# A nanobody against CutC

The target is the copper homeostasis protein CutC from Paenibacillus, possibly a single domain of it.

Target sequence: MILEVIATCAEDAVVAEAHGADRLELVTAVTEGGLTPGIGLVRQVVKSVNIPVHVMVRPHSRSFLYSEADIRTMEEEARAIEDAGAAGIVFGALTADRRIDEAALARILAASGGMNVTFHRAFDELASLPQGLHTLLRRTPG

Starting nanobody, numbered sequentially along the chain: QVQLVESGGGLVQAEGSLRLSCLVSGDISSNYYMGWYRQAPGKQREFVARITSRGSTKYADSVRGRFTISKDNSKKTLYLQMGSLQPEDTAVYYCRLWDEEPYWGQGTQVTVSS

In silico complex, binder last:
Amino acid sequence: MILEVIATCAEDAVVAEAHGADRLELVTAVTEGGLTPGIGLVRQVVKSVNIPVHVMVRPHSRSFLYSEADIRTMEEEARAIEDAGAAGIVFGALTADRRIDEAALARILAASGGMNVTFHRAFDELASLPQGLHTLLRRTPG
Amino acid sequence: QVQLVESGGGLVQAEGSLRLSCLVSGDISSNYYMGWYRQAPGKQREFVARITSRGSTKYADSVRGRFTISKDNSKKTLYLQMGSLQPEDTAVYYCRLWDEEPYWGQGTQVTVSS
């Protein structure tokens, strides 16, 4: 059983680690369900703790249907997050048919390098849960 | 099931060297962190070092420059090369794997005599 704690600042990240967190999920804008935090915060948190830090890559809360510009932003964020030394990212993108956006997923996986990619709660909005799971297992080894 | 088995601990004189090994059995993801923690008598378990599947390393300040973490993927083995050992390095050393579940080894005792 893993204890993952959501953090929004470096001070809370340190406290979470001290109290036994096994992994962090770093976000901003929790009232929007968690958005991509600024790269400065990412760098500071990664320096401040020794446990894996997973970072939200989510440019806005309007939907999980992303434009080309959104995907390019997410690619840039994923690259910066990897350069900062994070262990992974949390990502989700859907098509209008509420299926995994496989093209977006492939691009984000490529931009993420060797980080873990976790598909967040957009998973619960899939039209076909068994098909979505097969897609994630095929695309996100680990 | 994933299991972690440490070996290589023992008694060593101050300024000496020791190499710990951690053998991983079972299937793990291709994208993992592995590392070492230690616990001295009466103290909290503390971080020593970790390495990612891609080879990125991080060290506690107290061991930086003296200890080197490495891995051999073909043997599914994690190593900790400990040099310039001091009595304060005396502890039980634990292997840890961060995968979908947290895994710990049983620990191996390292004792550094003055």
């Amino acid at each position: 059983m893993i204890l993952e704690v959501i953090a929004t600042c470096a001070e809370d990240a340190v406290v979470a680690e001290a109290h036994g967190a096994d992994r962090l999920e770093l976000v901003t804008a929790v009232t929007e369900g968690g958005l991509t935090p600024g790269i400065g915060l990412v760098r500071q948190v990664v320096k401040s703790v020794n446990i894996p830090v997973h970072v939200m890559v989510r440019p806005h809360s309007r939907s999980f249907l992303y434009s080309e510009a959104d995907i390019r932003t997410m690619e840039e964020e994923a690259r910066a997050i990897e350069d900062a030394g994070a262990a992974g990212i949390v990502f989700g993108a859907l098509t209008a048919d509420r299926r995994i956006d496989e093209a977006a997923l492939a691009r984000i996986l490529a931009a993420s390098g060797g980080m873990n990619v976790t598909f967040h709660r957009a998973f619960d909005e899939l039209a076909s849960l068994p098909q979505g799971l097969h897609t994630l297992l095929r695309r996100t080894p680990g | 099931q994933v299991q972690l088995v440490e070996s290589g601990g023992g008694l060593v004189q101050a300024e000496g060297s020791l190499r710990l090994s951690c053998l991983v059995s079972g299937d793990i993801s291709s994208n993992y962190y592995m590392g070492w923690y230690r616990q001295a008598p009466g103290k909290q378990r503390e971080f020593v070092a970790r390495i990612t599947s891609r080879g990125s390393t991080k060290y506690a300040d107290s061991v930086r420059g003296r200890f080197t973490i490495s891995k051999d993927n073909s043997k599914k083995t994690l190593y900790l090369q400990m040099g310039s050992l001091q009595p304060e390095d005396t502890a039980v050393y634990y292997c840890r794997l961060w995968d979908e579940e947290p895994y710990w080894g049983q620990g191996t005792q390292v004792t550094v005599s003055s």

All structures and effects on binding described here come from computation and have not been tested by experiment.

## CDR3 and the target's amino terminus

Round 1 examines binding after changing the binder's aspartate 99 to glutamate, and the prediction is parity with the starting design. Both acidic side chains only graze the target's Ile2, so the extra methylene seems to have little to act on. Elsewhere, the binder's Arg54 loses its salt bridge to the target's Glu82 at no evident cost. Asp99 stays.

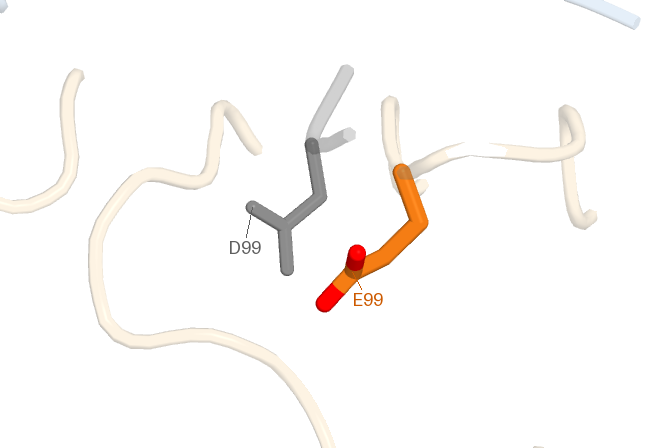
Aspartate 99 to glutamate, with the old side chain gray and the new one orange; target residues are blue in the close-ups, but none is near enough to appear here. In every panel, a dashed line is a polar contact in that particular model; the text goes by what most predictions agree on, which may be fewer bonds.

Round 2 changes proline 102 to valine, which according to the model likely enhances binding. Proline rests against the target's Met1 and Ile2, whereas valine lies against Ile2 and Asp22. The binder's Trp98 also gains a hydrogen bond to the Asp22 backbone. Valine may free the loop from proline's backbone constraint while still offering Ile2 a nonpolar partner. This variant becomes the best design so far.

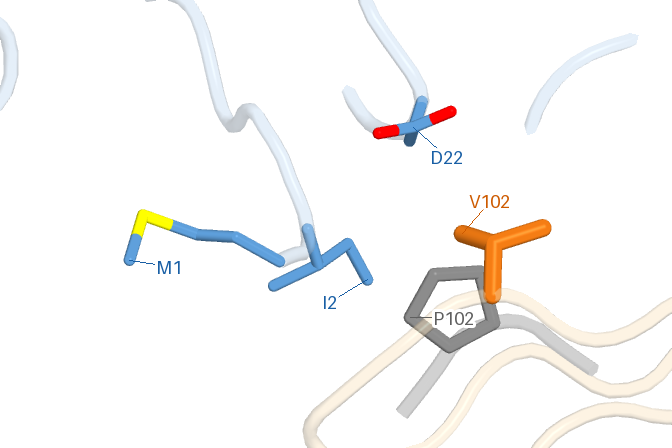
Proline 102 to valine, beside the target's Met1, Ile2 and Asp22.

For round 3, glutamate 100 to tyrosine together with valine 102 to proline, predicted affinity is far lower than for the best design so far. Before the change, Glu100 brushes the target's Ile2 and Val102 sits against Ile2 and Asp22. Afterward, the model cannot place the binder reliably. Restoring proline plausibly gives up the previous gain, but the tyrosine's share cannot be separated. Neither replacement is kept.

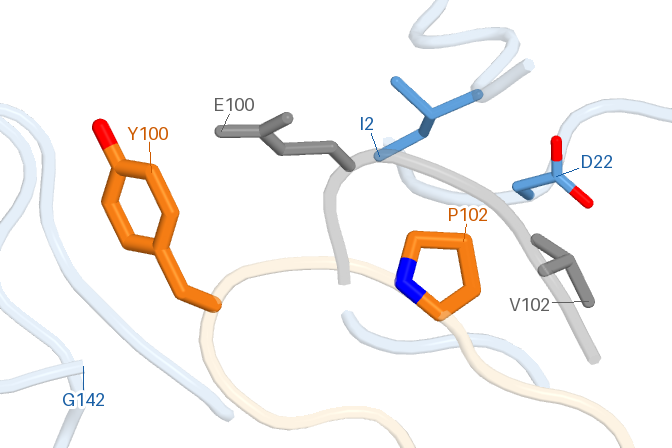
Glutamate 100 to tyrosine and valine 102 to proline, with the target's Ile2, Asp22 and Gly142.

Round 4 tests valine 102 to tyrosine, and the computed result is a loss relative to the best design so far. Tyrosine keeps the contacts with the target's Ile2 and Asp22 and reaches Arg23, to which it hydrogen-bonds. However, the binder shifts, and its Glu101 loses a hydrogen bond to the target's Met1 backbone. The ring may be too large to fit without disturbing its neighbors. Val102 stays.

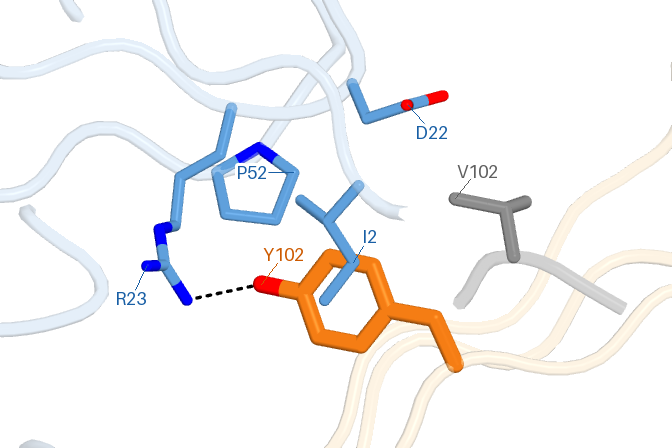
Valine 102 to tyrosine, near the target's Ile2, Asp22, Arg23 and Pro52.

## The CDR1 ring and the CDR3 loop

In round 5, the model suggests that tyrosine 33 to phenylalanine likely has no effect on binding. Either ring lies against the target's Pro52 and Ala87. These are nonpolar loop residues, so the ring probably matters more than its hydroxyl. Tyr33 is retained.

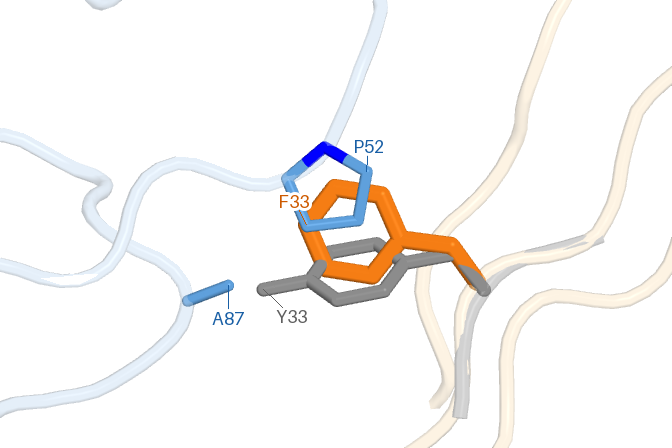
Tyrosine 33 to phenylalanine by the target's Pro52 and Ala87, with the old binder laid onto the new pose.

Round 6 pairs arginine 96 to lysine with glutamate 101 to aspartate, and predicted affinity is higher. Lysine preserves the salt bridge to the target's Asp22. Aspartate keeps the hydrogen bond to the Met1 backbone and now also packs against that residue. The shorter acid may draw the loop closer, although the gain cannot be assigned to either replacement alone. Both are carried into the new best design so far.

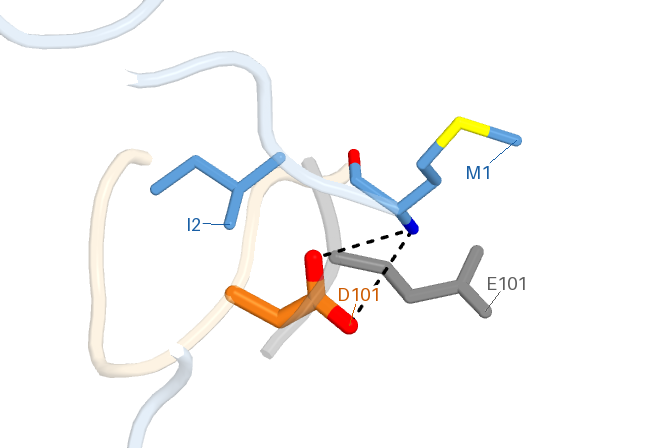
Glutamate 101 to aspartate, next to the target's Met1 and Ile2.

Round 7 examines aspartate 101 to glutamate with valine 102 to proline, and the prediction is a large loss. Glu101 gives up both the hydrogen bond and the packing at the target's Met1, leaving only glancing contact with Met1 and Ile2. Pro102 still meets Ile2 and Asp22. Since glutamate makes that hydrogen bond when valine is its neighbor, the two positions may act together in shaping the loop. Both reversions are discarded.

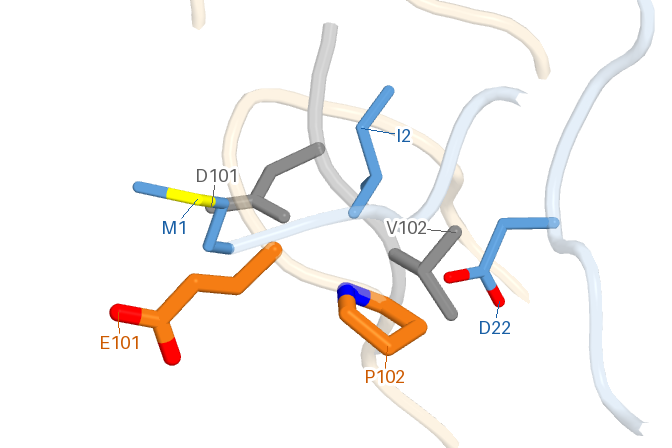
Aspartate 101 to glutamate and valine 102 to proline, with the target's Met1, Ile2 and Asp22.

Round 8 combines aspartate 99 to valine with valine 102 to isoleucine, which by the model's account likely diminishes binding greatly. Asp99 has no lasting target contact, and valine there merely skims the target's Ile2 and Arg23. Ile102 keeps the same partners as Val102, but the binder's Asp101 stops packing against the target's Met1. Either replacement could disturb the loop, and these modest contact changes do not explain so large a drop. Neither is kept.

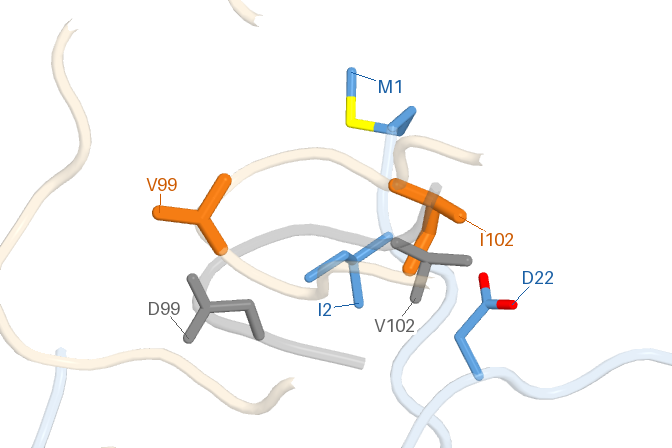
Aspartate 99 to valine and valine 102 to isoleucine, with the target's Met1, Ile2 and Asp22.

## CDR2 and CDR1

For round 9, arginine 54 to aspartate, computed affinity is higher than for the best design so far. Arginine forms a salt bridge with the target's Glu82, while aspartate makes no consistent target contact, and the binder shifts position. The local contacts do not explain the gain. One possibility is that removing the long cation lets the rest of the interface settle better. With Asp54, this becomes the best design so far.

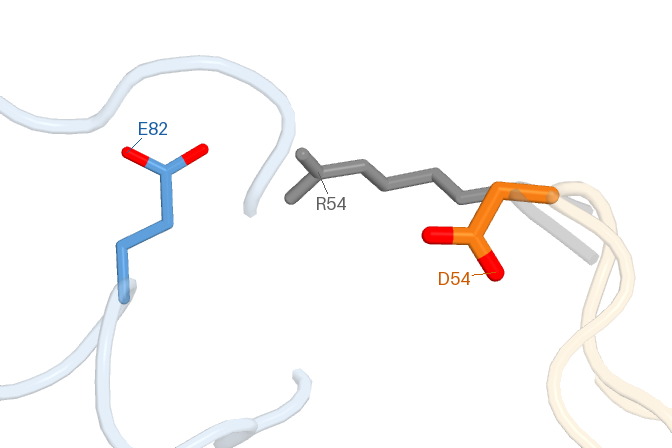
Arginine 54 to aspartate, shown with the target's Glu82.

Round 10 tests asparagine 31 to lysine, and the modeled result is a large loss. Asparagine hydrogen-bonds to the target's Gly114 backbone and to Asn116, a strand residue that it also packs against. Lysine lies along Gly114 and Met115 and makes neither bond. A short amide can both donate and accept hydrogen bonds, which a long, flexible amine probably cannot imitate here. Asn31 stays.

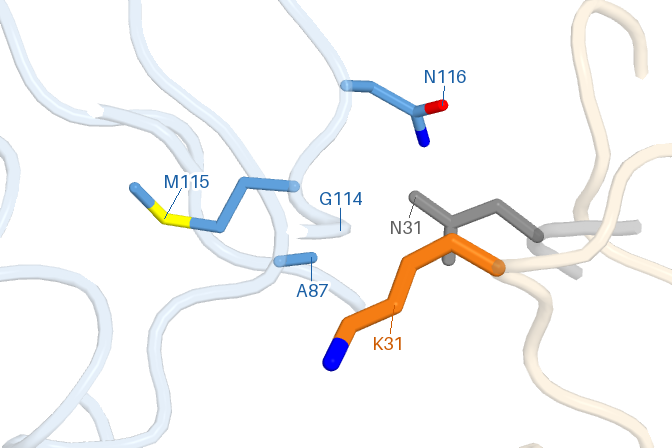
Asparagine 31 to lysine, among the target's Ala87, Gly114, Met115 and Asn116.

In round 11, the model indicates that asparagine 31 to leucine with arginine 50 to leucine likely weakens binding severely. The Asn31 hydrogen bonds disappear, as does the bond from the binder's Arg50 to the backbone of the target's Asn50. The binder adopts a different pose, with Leu31 grazing the target's Ile100, Glu102 and Phe119 and Leu50 resting on Ala106. Leucine side chains cannot hydrogen-bond, so the pair may remove anchors that set the orientation. Both are dropped.

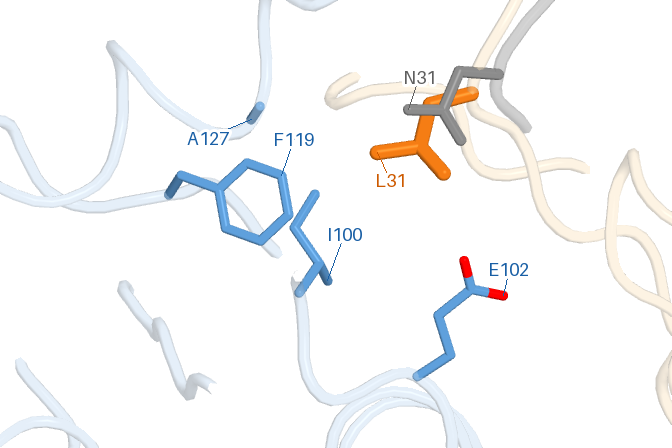
Asparagine 31 to leucine near the target's Ile100, Glu102, Phe119 and Ala127, with the old binder laid onto the new pose.

Round 12 pairs tyrosine 33 to phenylalanine with glutamate 100 to arginine, and predicted affinity is similar to that of the best design so far. Phenylalanine covers the target's Ile51, Pro52 and Ala87 just as tyrosine does, in keeping with round 5. Neither side chain at position 100 stays in contact with the target, which may be why the charge reversal is tolerated. The design is left unchanged.

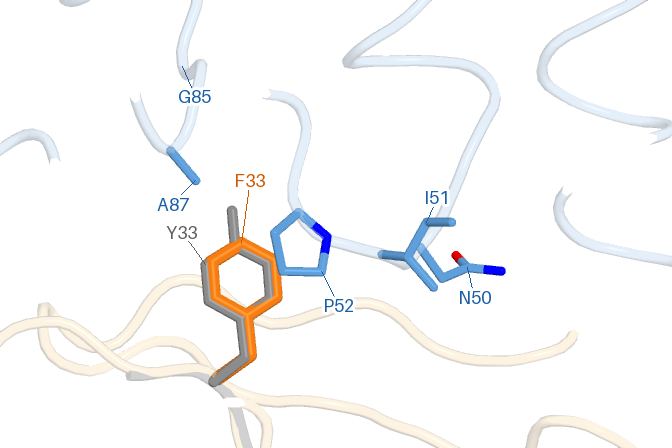
Tyrosine 33 to phenylalanine, facing the target's Asn50, Ile51, Pro52, Gly85 and Ala87.

## Around the target's Pro52 and Asn116

Round 13 examines tryptophan 98 to lysine, and the prediction is a loss. Tryptophan packs against the target's Asp22, Ile51 and Pro52 and hydrogen-bonds to the Asp22 backbone. With lysine, the binder takes a different pose, in which Lys98 bonds to the target's Gly85 backbone and touches Ala87. The broad indole probably fills a surface that a narrow, charged chain cannot. Trp98 stays.

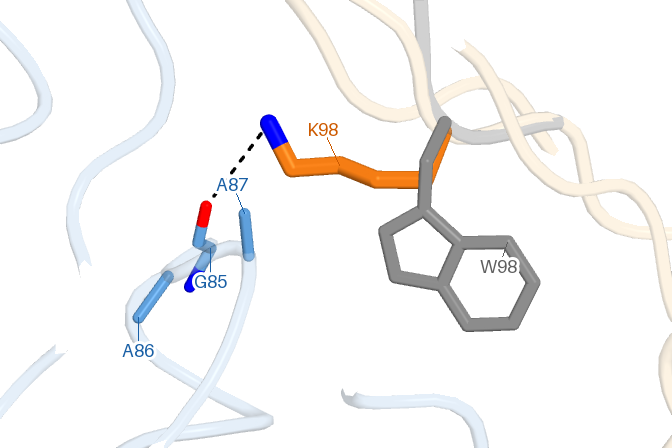
Tryptophan 98 to lysine by the target's Gly85, Ala86 and Ala87, with the old binder laid onto the new pose.

Round 14 changes asparagine 31 to aspartate, which the model expects to reduce binding greatly. Aspartate has nearly the same shape, yet it loses both hydrogen bonds and only brushes the target's Ala87, Gly114, Met115 and Asn116. A carboxylate cannot donate a hydrogen bond to a backbone carbonyl and is costly to bury, so matching shape appears insufficient. The replacement is discarded.

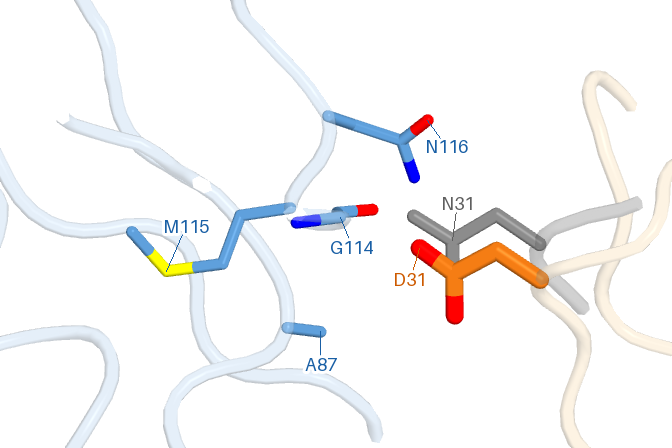
Asparagine 31 to aspartate, with the target's Ala87, Gly114, Met115 and Asn116.

For round 15, asparagine 31 to threonine, predicted affinity is lower, though the drop is smaller than with lysine or aspartate. Threonine keeps no stable target contact, and the binder's Trp98 stops packing against the target's Asp22. Its hydroxyl may be too close to the backbone to reach Gly114 and Asn116, while its lack of charge may soften the penalty. Asn31 is retained.

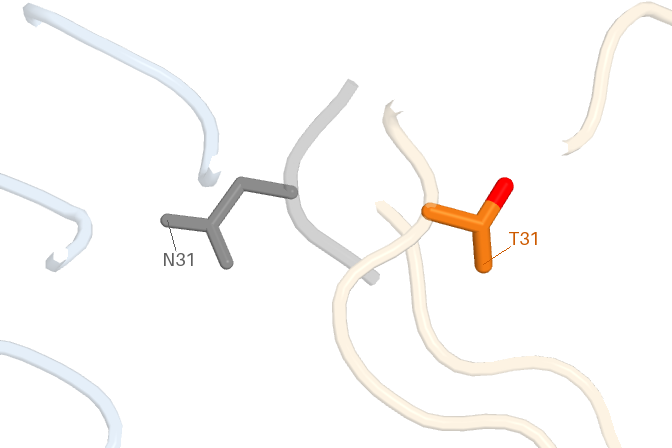
Asparagine 31 to threonine, with the old binder laid onto the new pose and no target residue near enough to draw.

Round 16 tests tyrosine 33 to histidine with arginine 50 to glycine, and the computed result is a large loss. Beforehand, Tyr33 covers the target's Ile51, Pro52 and Ala87, and Arg50 bonds to the backbone of the target's Asn50. The variant yields no trustworthy placement. A smaller, more polar ring and a missing side chain could each contribute, and neither replacement is kept.

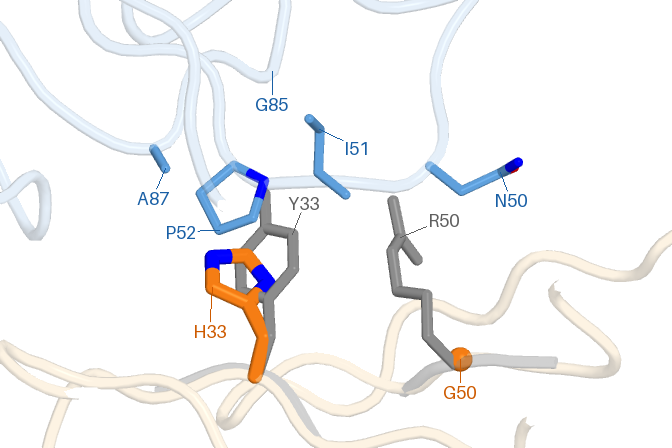
Tyrosine 33 to histidine and arginine 50 to glycine near the target's Asn50, Ile51, Pro52, Gly85 and Ala87, with the variant laid onto the earlier design's pose.

## What this target wants from a binder

The best design overall comes from round 9 and carries proline 102 to valine, arginine 96 to lysine, glutamate 101 to aspartate and arginine 54 to aspartate. It is predicted to bind far better than the starting design, with moderate confidence in the modeled interface.

Final sequence: QVQLVESGGGLVQAEGSLRLSCLVSGDISSNYYMGWYRQAPGKQREFVARITSDGSTKYADSVRGRFTISKDNSKKTLYLQMGSLQPEDTAVYYCKLWDEDVYWGQGTQVTVSS

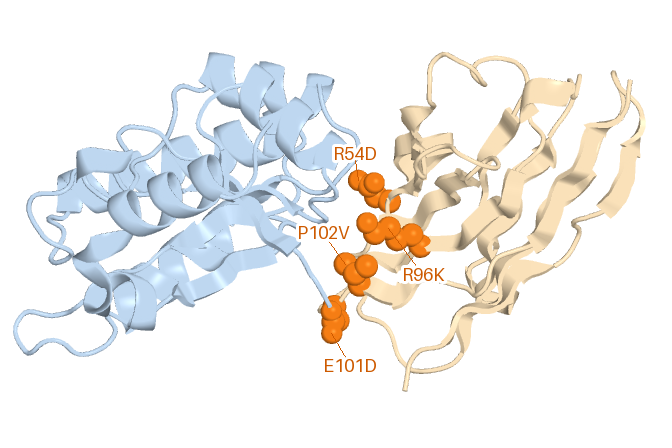
The whole final complex, with the target pale blue, the binder pale orange and the side chains that differ from the start as orange spheres.

The predictions favor asparagine at binder position 31, where a neutral amide links the target's Gly114 backbone and Asn116. They favor aromatic cover over the target's Ile51 and Pro52, from tyrosine or phenylalanine at 33 and tryptophan at 98. Toward the amino terminus, they favor a compact valine at 102 against the target's Ile2 and Asp22. The cation at 96 pairs with Asp22, and lysine there is favored in combination with Asp101, although the latter's contact with the target's Met1 does not feature in the final model.

The binder's Phe47, Arg50 and Lys58 gather around the target's Asn50, with Lys58 also hydrogen-bonding to the backbone of Val46, Lys47 and Val49 at the end of a helix. None of these three is varied alone, so the case for keeping them rests mainly on their modeled contacts.

The predictions argue against lysine, aspartate or threonine at 31, lysine at 98, and proline or tyrosine at 102. They also prefer aspartate to arginine at 54, despite the lost salt bridge. Against this target, an individual contact appears worth having only when it suits the pose of the whole binder.